The target was a DUF3795 domain-containing protein from Archaea.

Target sequence: MKAPSVRMAACGLDCQTCSLRTFPFDSEAAEEALSWYRKQGWLEEGEGVEEAVVKGLYCKGCHGPRNEHWSPDCWILACCVDARNLDTCTECREFPCKRLLDWSEGNEAYSQALRNLHSISKDFAGREY

Starting nanobody, numbered sequentially along the chain: QVQLVESGGGLVQAGDSLRLACAASGITGDIADMGWFRQAPGKEREYIARIMVRNDAAYYADSVKGRYTISRDNAKNTAYLQMNSLKPEDTANYYCAAQDAASMMYFSDPWDYWGQGTQVTVSS

Structure prediction before any mutation:
């Protein structure tokens, strides 16, 4: 049985260490996330992890339930995960496709996501058949 | 380049209603939240409302609860702020803001994109 814990998002964002995903399970991540949510005014001082989850201030990643994803209308999620049933875009025969390249130039976080995908592709070079 | 453009501001009388719109264009990523802020002369910018794209959940600052309603139209990439029972203290420049979905990973400033603002003036 393959574990469902793909740490990287389908698009290459680093979900392994992301407090938005981990704060319900990790007390250090919870401290960070709750403090930040309160600073934004999204959470009251007496509210904790349970209240944050009820308010939707979490993400279960690209392979969790769609209604528990931070961006459920994400086109990469629709293409890579829903239509093609892939873990990440590196598994697509068109990788890196033009739409993904254009998307990656939209901001530094997306540029870093693409670099993360390339890193995974390089790490699996010996696994290509 | 993402751009947010507010419209609908103006001069109204106390007790009146006004509807602001914020149209987003140039989007290449995903917008996860949209929100409204205001800044009265001599005061710091104040958060007033946000709406989550994921489930349309809306949240409001206490100063506007019951009087303001935030909504959005996903097909038009537009957020709306319906303001009812306006008071002179609601006079401010109103700003739309939006969160790129990736920004939450870094707990940086969640509002990546800002409009230029639209003035609302409520006379007594």
């Amino acid at each position: 049985m393959k574990a469902p814990s793909v740490r990287m998002a389908a698009c290459g964002l680093d979900c392994q260490t992301c407090s938005l995903r981990t704060f319900p399970f990790d007390s250090e991540a919870a401290e960070e996330a709750l403090s930040w949510y309160r600073k934004q005014g999204w959470l009251e001082e007496g509210e904790g992890v349970e209240e944050a989850v009820v308010k939707g201030l979490y993400c279960k990643g690209c392979h969790g339930p769609r209604n528990e994803h931070w961006s459920p209308d994400c086109w990469i999620l629709a293409c890579c995960v829903d239509a093609r049933n892939l873990d990440t875009c590196t598994e697509c025969r068109e990788f890196p496709c033009k739409r993904l390249l254009d998307w990656s130039e939209g901001n530094e976080a997306y540029s870093q996501a693409l670099r993360n995908l390339h890193s995974i592709s390089k790490d699996f070079a010996g696994r290509e058949y | 380049q993402v751009q947010l453009v507010e419209s609908g501001g103006g001069l109204v009388q106390a007790g009146d209603s006004l509807r602001l719109a914020c149209a987003a264009s140039g989007i290449t990523g995903d917008i996860a939240d949209m929100g409204w802020f205001r800044q009265a002369p001599g005061k710091e910018r104040e958060y007033i409302a946000r709406i989550m794209v994921r489930n349309d959940a809306a949240y409001y600052a206490d100063s506007v609860k019951g009087r303001y309603t935030i909504s959005r139209d996903n097909a038009k990439n537009t957020a709306y702020l319906q303001m009812n029972s306006l008071k002179p203290e609601d006079t401010a420049n109103y700003y739309c803001a939006a969160q790129d979905a990736a920004s939450m990973m870094y707990f940086s400033d969640p509002w990546d994109y800002w409009g230029q603002g639209t003035q609302v003036t409520v006379s007594s």

All structures and binding effects described here came from computation rather than measurement.

## Variant 1: R54I, M104I, S108G

The R54I, M104I and S108G variant was predicted to underperform the starting design by a wide margin. Binder R54, in CDR2, had hydrogen-bonded to the backbone of target G56, Y58 and N67. In CDR3, M104 had nestled among target L20, W36, Y37, W42 and W70, while the S108 backbone bonded to target W36. The variant could not be placed reliably, and no single swap could be blamed.

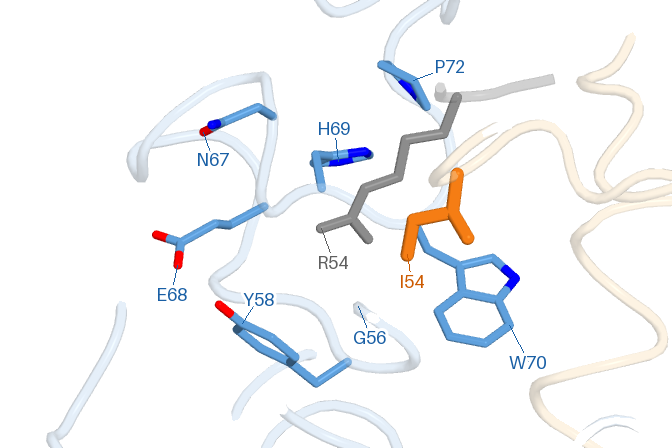
R54I near target G56, Y58 and N67, with the old side chain gray, the new one orange and target residues blue. In every panel, a dashed line is a polar contact in that particular model; only those that persist from model to model count as bonds in the text.

## Variant 2: F107Y

The computed effect of F107Y was strongly unfavorable for binding. Binder F107, in CDR3, had rested against target helix residues S19, E32, A33 and W36. Tyrosine gave no dependable complex, perhaps because its hydroxyl found neither room nor a partner there.

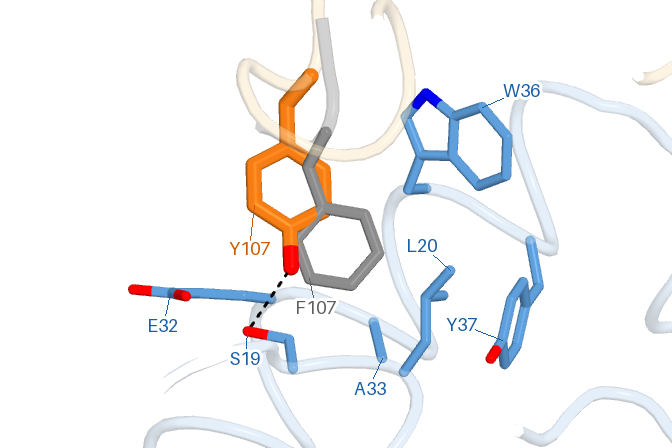
F107Y beside target S19, E32, A33 and W36.

## Variant 3: M104I

M104I was predicted to leave the binder about as able to bind as before, and was not kept. Isoleucine retained the contacts with target L20, W36, W42 and W70, losing only Y37. This largely aromatic patch apparently needed a hydrophobic partner, but not methionine in particular.

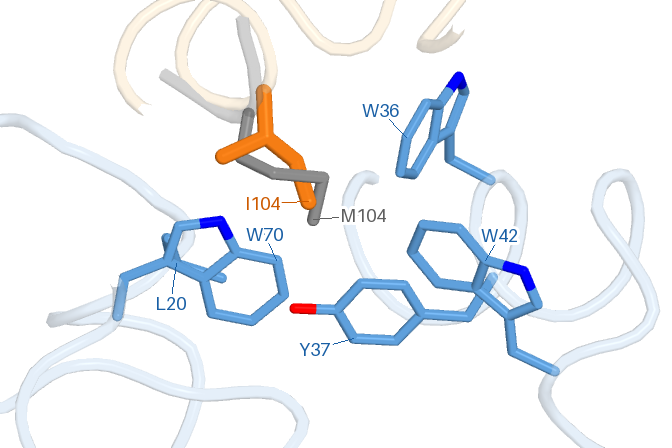
M104I among target L20, W36, Y37, W42 and W70.

## Variant 4: D100P

With D100P, modelled binding was weaker than that of the working design, still the starting sequence. Binder D100, in CDR3, had hydrogen-bonded to target N107 and Y110. Proline cannot make those side-chain bonds and also constrains the backbone, which may have disturbed the loop, though its placement was uncertain.

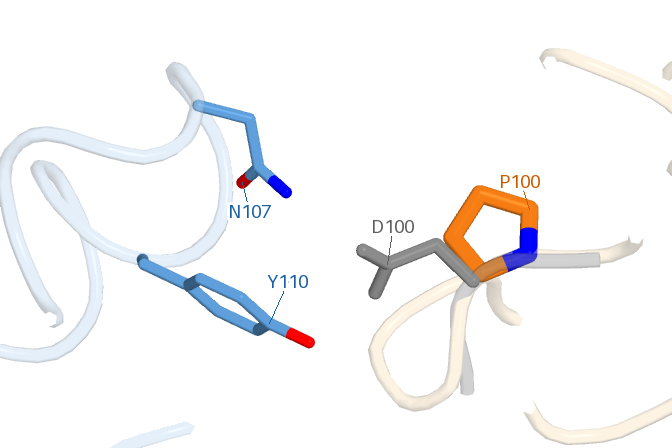
D100P, laid onto the earlier design's pose, with target N107 and Y110.

## Variant 5: Y59F, D100E, A102R

Here Y59F, D100E and A102R together lowered predicted binding sharply. Binder Y59, in CDR2, had bonded to the backbone of target K55, and binder D100 and A102 had both lain against target Y110. The swaps removed a hydroxyl and lengthened the side chains facing Y110. Either could have mattered, but no trustworthy complex emerged.

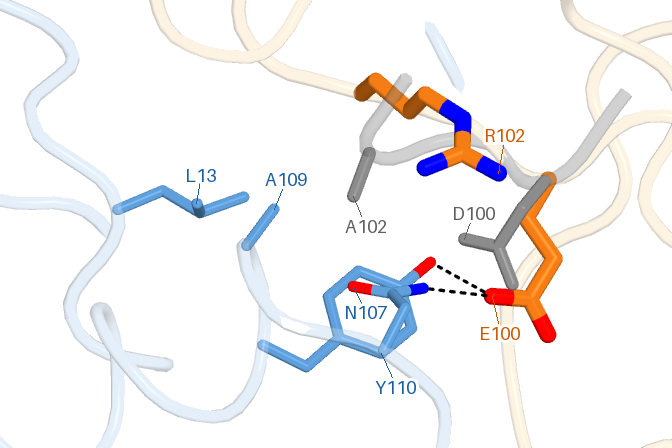
A102R and D100E near target L13, N107, A109 and Y110.

## Variant 6: G29T

G29T underperformed the working design in the predictions. Binder G29, in CDR1, had only grazed target W103 and Y110, whereas threonine sat against Y110. Elsewhere, binder R50 gained hydrogen bonds to target Q40, while binder A32 left target W70 and binder R54 left target E68. These mixed changes did not clearly explain the decline, though glycine's flexibility may have suited the loop.

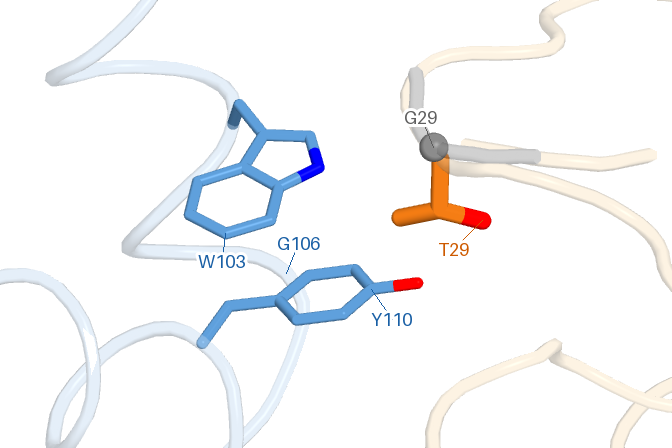
G29T beside target W103, G106 and Y110.

## Variant 7: R54V

The modelled effect of R54V was very unfavorable, and the binder's position became uncertain. Besides its hydrogen bonds, binder R54 had reached target E68 and P72. Valine was probably too short to offer enough packing in exchange for the lost bonds.

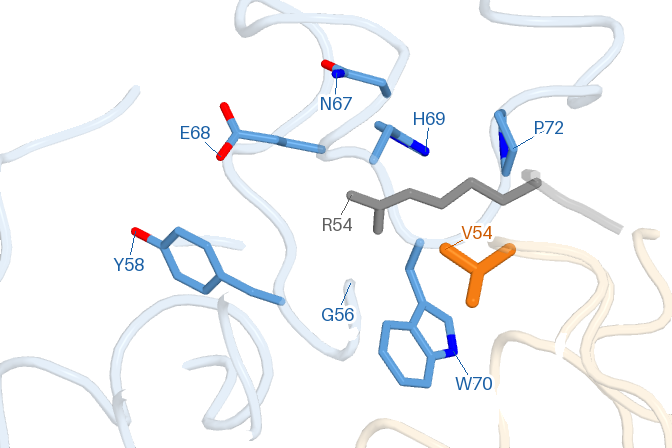
R54V near target G56, Y58, N67, E68 and P72.

## Variant 8: Q99F

Q99F was expected to leave the binder better able to bind, and this variant became the working design. Binder Q99, in CDR3, had merely brushed target W42 and W70. Phenylalanine settled against target W36, and burying an aromatic ring beside that tryptophan plausibly explained the gain.

The interface also shifted. Binder R50 bonded to target Q40 and binder F107 reached target L20, while binder A32 lost target W70 and binder R54 lost target E68 and P72.

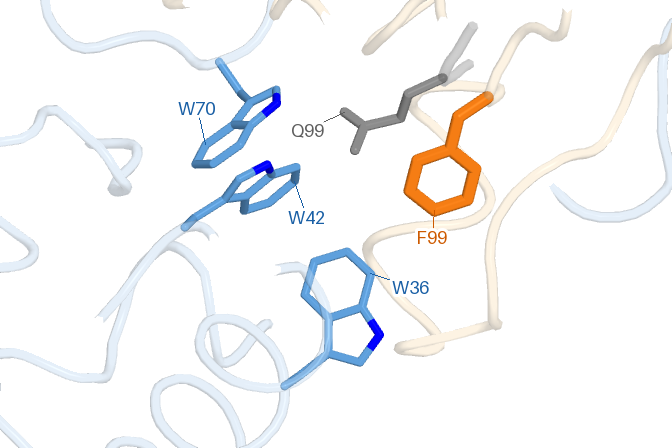
Q99F with target W36, W42 and W70.

## Variant 9: D100E

Predicted binding with D100E was weaker than that of the working design. Glutamate kept the hydrogen bond to target Y110 and leaned on its ring, but lost target N107. Bonds from binder D30 to target Y110 and from binder R50 to target Q40 also disappeared, despite some added packing elsewhere. Since the charge was unchanged, the extra length probably nudged the interface out of register.

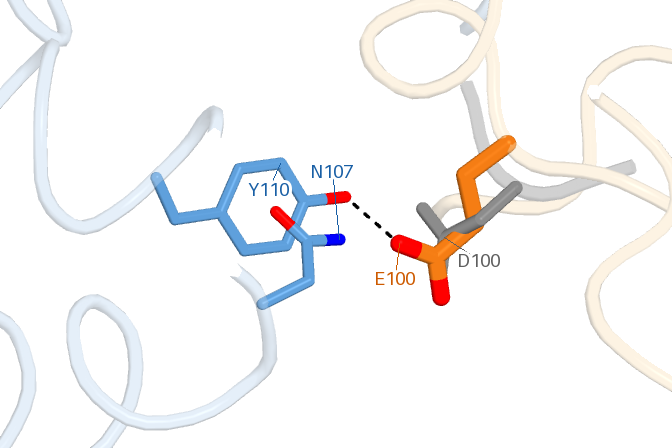
D100E with target N107 and Y110, the old binder laid onto the new pose.

## Variant 10: D30S, R54I, Y106G

Here D30S, R54I and Y106G lowered computed binding. In CDR1, binder D30 had contacted target S71, C74 and Y110, but serine only skimmed the surface. Glycine at binder 106, in CDR3, gave up tyrosine's contact with target A109, and binder D100 lost its bond to target N107.

Binder I54 traded arginine's backbone bonds for packing against target E68, H69 and W70. Isoleucine could therefore occupy this site in the model, and the cost could not be assigned to any one swap.

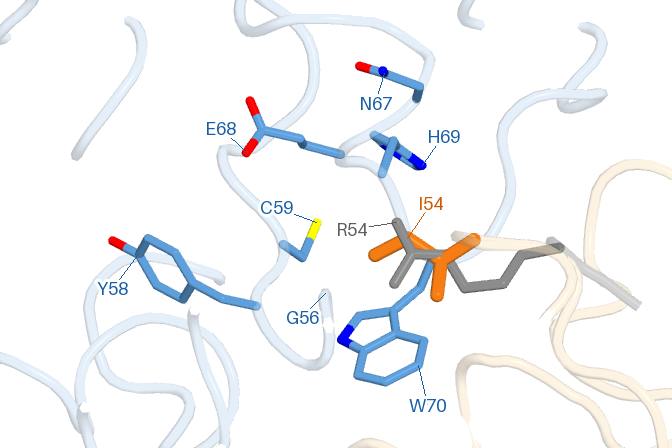
R54I near target G56, Y58, E68, H69 and W70.

## Variant 11: R54S

R54S was predicted to fall far short of the working design, and yielded no reliable complex. Binder R54 had been bonding to the backbone of target G56 and Y58 while lying against W70. Serine, though polar, presumably lacked both the reach for those bonds and the bulk to cover the tryptophan.

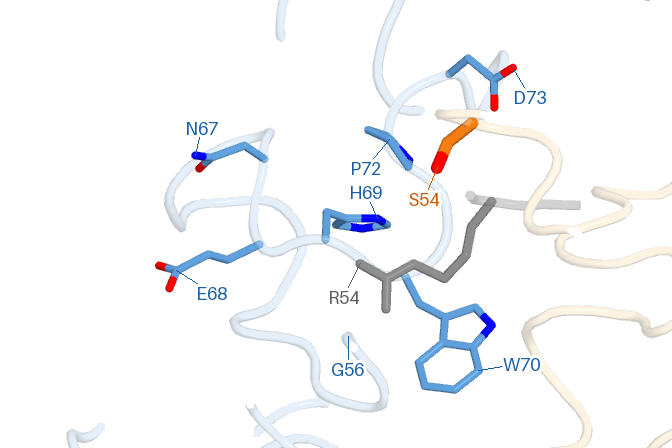
R54S near target G56, E68, H69 and W70.

## Variant 12: M52L, R54K, A101L

The combination of M52L, R54K and A101L was computed to favor binding, and all three were carried forward. In CDR2, binder L52 kept methionine's contacts with target W42 and W70 but dropped L57. Binder K54 preserved the bonds to target G56 and Y58 while lying along E68, H69 and W70. In CDR3, binder L101 reached target W70, where alanine had only grazed S71.

Binder I27 also picked up target D102 and W103. Fuller enclosure of target W70 was a plausible source of the gain, although no swap was isolated.

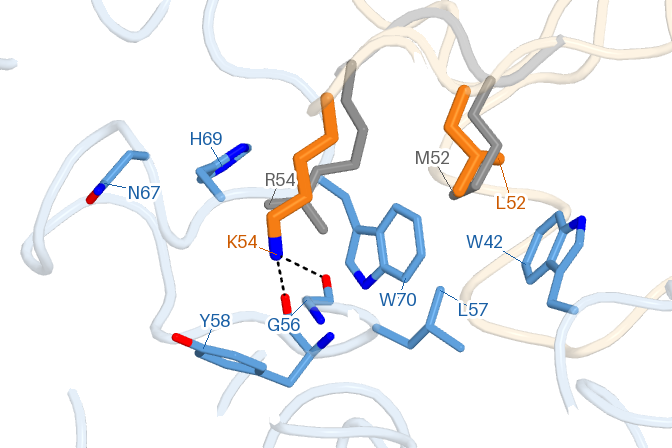
R54K and M52L with target W42, G56, L57, Y58 and W70.

## Variant 13: F107L

F107L was predicted to leave the binder roughly as able to bind, and was not adopted. Leucine kept target L20, E32 and W36, along with the backbone bond to W36, but lost S19 and A33. Set beside the tyrosine result, this suggested that a nonpolar tip mattered more here than an aromatic ring.

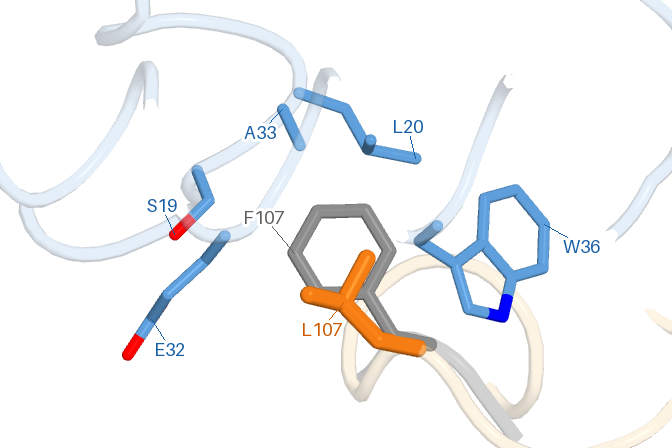
F107L beside target S19, L20, E32, A33 and W36.

## Variant 14: R50S

Modelled binding with R50S was far weaker than that of the working design. Binder R50, in CDR2, had lain against target W42 and hydrogen-bonded to the side chain and backbone of target Q40. Arginine's long, flat-ended side chain suits both jobs, and serine was probably too short for either. The variant had no convincing placement.

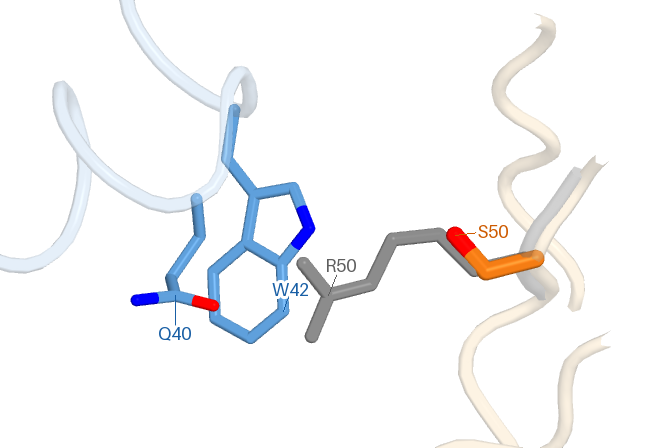
R50S, laid onto the earlier design's pose, with target Q40 and W42.

## Variant 15: D100L, M104L, M105F

Here D100L, M104L and M105F kept predicted binding about steady, so the working design stayed unchanged. Binder L100 touched target N107 without bonding to it, and binder L104 reproduced methionine's contacts. Binder F105 kept target L13 and C18 while exchanging L20 for D14. The backbone bond from binder S108 to target W36 was lost. Aspartate at 100 thus seemed dispensable in this company, though gains and losses may have cancelled.

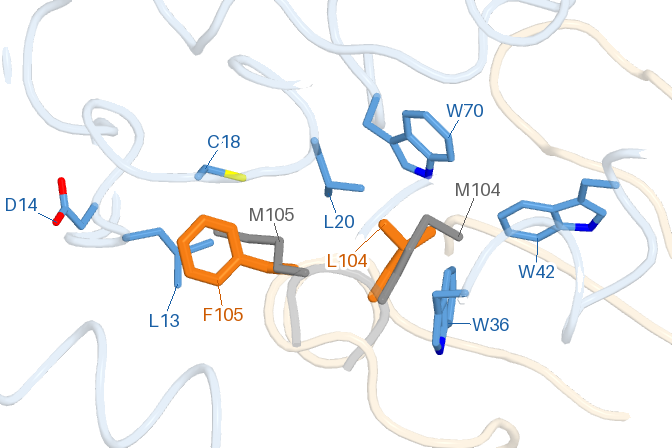
M104L and M105F with target L13, D14, C18, L20, W36, W42 and W70.

## Variant 16: D30F, V53L, K54I

The D30F, V53L and K54I variant was predicted to outperform the working design, and replaced it. Binder D30 had bonded to target W103 and touched Y110. Phenylalanine instead lay among target C11, L13, C74, I76 and W103, a hydrophobic group well suited to its ring. In CDR2, binder L53 rested on target P72, where valine had scarcely reached D73.

Binder I54 gave up lysine's hydrogen bonds but kept target E68, H69 and W70 and added C59. Binder A32 also regained target W70. Broader nonpolar packing probably outweighed the lost bonds, but the credit belonged to the set, especially since isoleucine at 54 had also appeared in poorer variants.

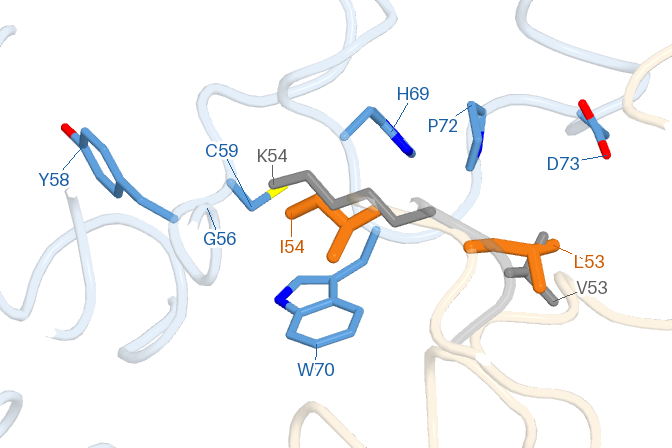
K54I and V53L with target G56, Y58, C59, H69, W70 and P72.

## Variant 17: I31K, L53V, I54L

The computed effect of I31K, L53V and I54L was strongly unfavorable. The backbone of binder I31, in CDR1, had bonded to target S71, while binder L53 and I54 had covered the same target loop from E68 to P72. The swaps added a charge, shortened one side chain and moved another's branch point. Any of these might have spoiled the fit, but the complex was too uncertain to tell.

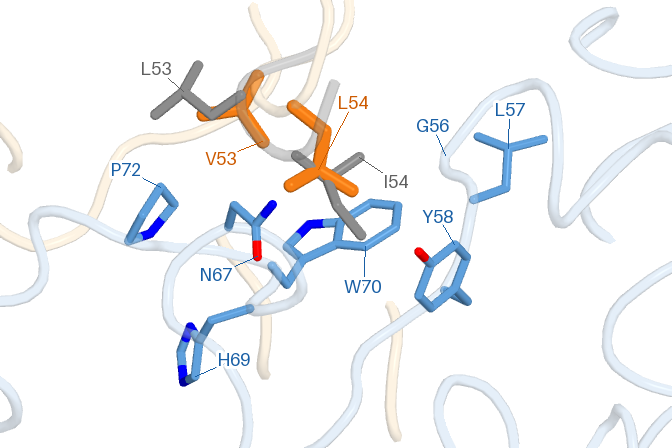
I54L and L53V near target G56, Y58, H69, W70 and P72.

## The final design

The best design overall was variant 16, which differed from the start by D30F, M52L, V53L, R54I, Q99F and A101L. It was predicted to bind far better than the starting nanobody, with a confidently modelled interface.

Final sequence: QVQLVESGGGLVQAGDSLRLACAASGITGFIADMGWFRQAPGKEREYIARILLINDAAYYADSVKGRYTISRDNAKNTAYLQMNSLKPEDTANYYCAAFDLASMMYFSDPWDYWGQGTQVTVSS

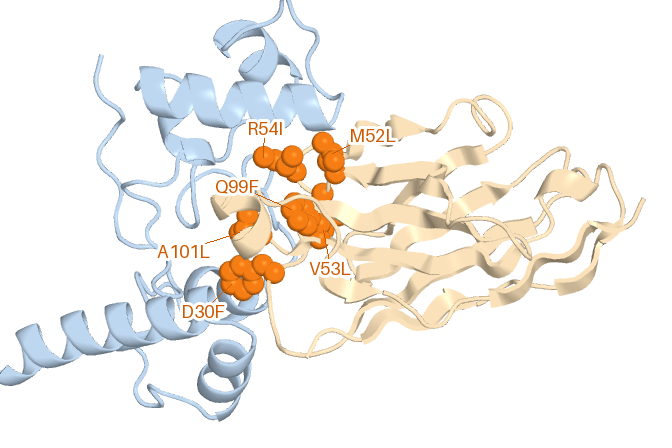
The whole final complex, with the target pale blue, the binder pale orange and side chains that differ from the start as orange spheres.

## What this target wants

The predictions favored nonpolar cover over the target's tryptophans. Target W36 was met by binder F99, M104 and F107, and target W70 by binder A32, L52, I54, L101 and M104. Phenylalanine at 99 was the only swap predicted to help on its own. Position 104 accepted methionine, isoleucine or leucine, and 107 phenylalanine or leucine. As part of a set, the models also favored F30 in the hydrophobic patch around target I76 and W103, and L53 against target P72.

Binder 54 appeared to need substance: arginine or lysine to reach the target backbone, or isoleucine to pack, given suitable neighbors. Among polar residues, the predictions supported keeping binder R50 at target Q40 and W42, and binder D100 at target Y110. The final model also held salt bridges from binder R72 to target D73 and from binder D109 to target K39, neither tested by a swap.

The predictions argued against serine at binder 50, serine or valine at 54, tyrosine at 107, proline or glutamate at 100, and threonine at 29.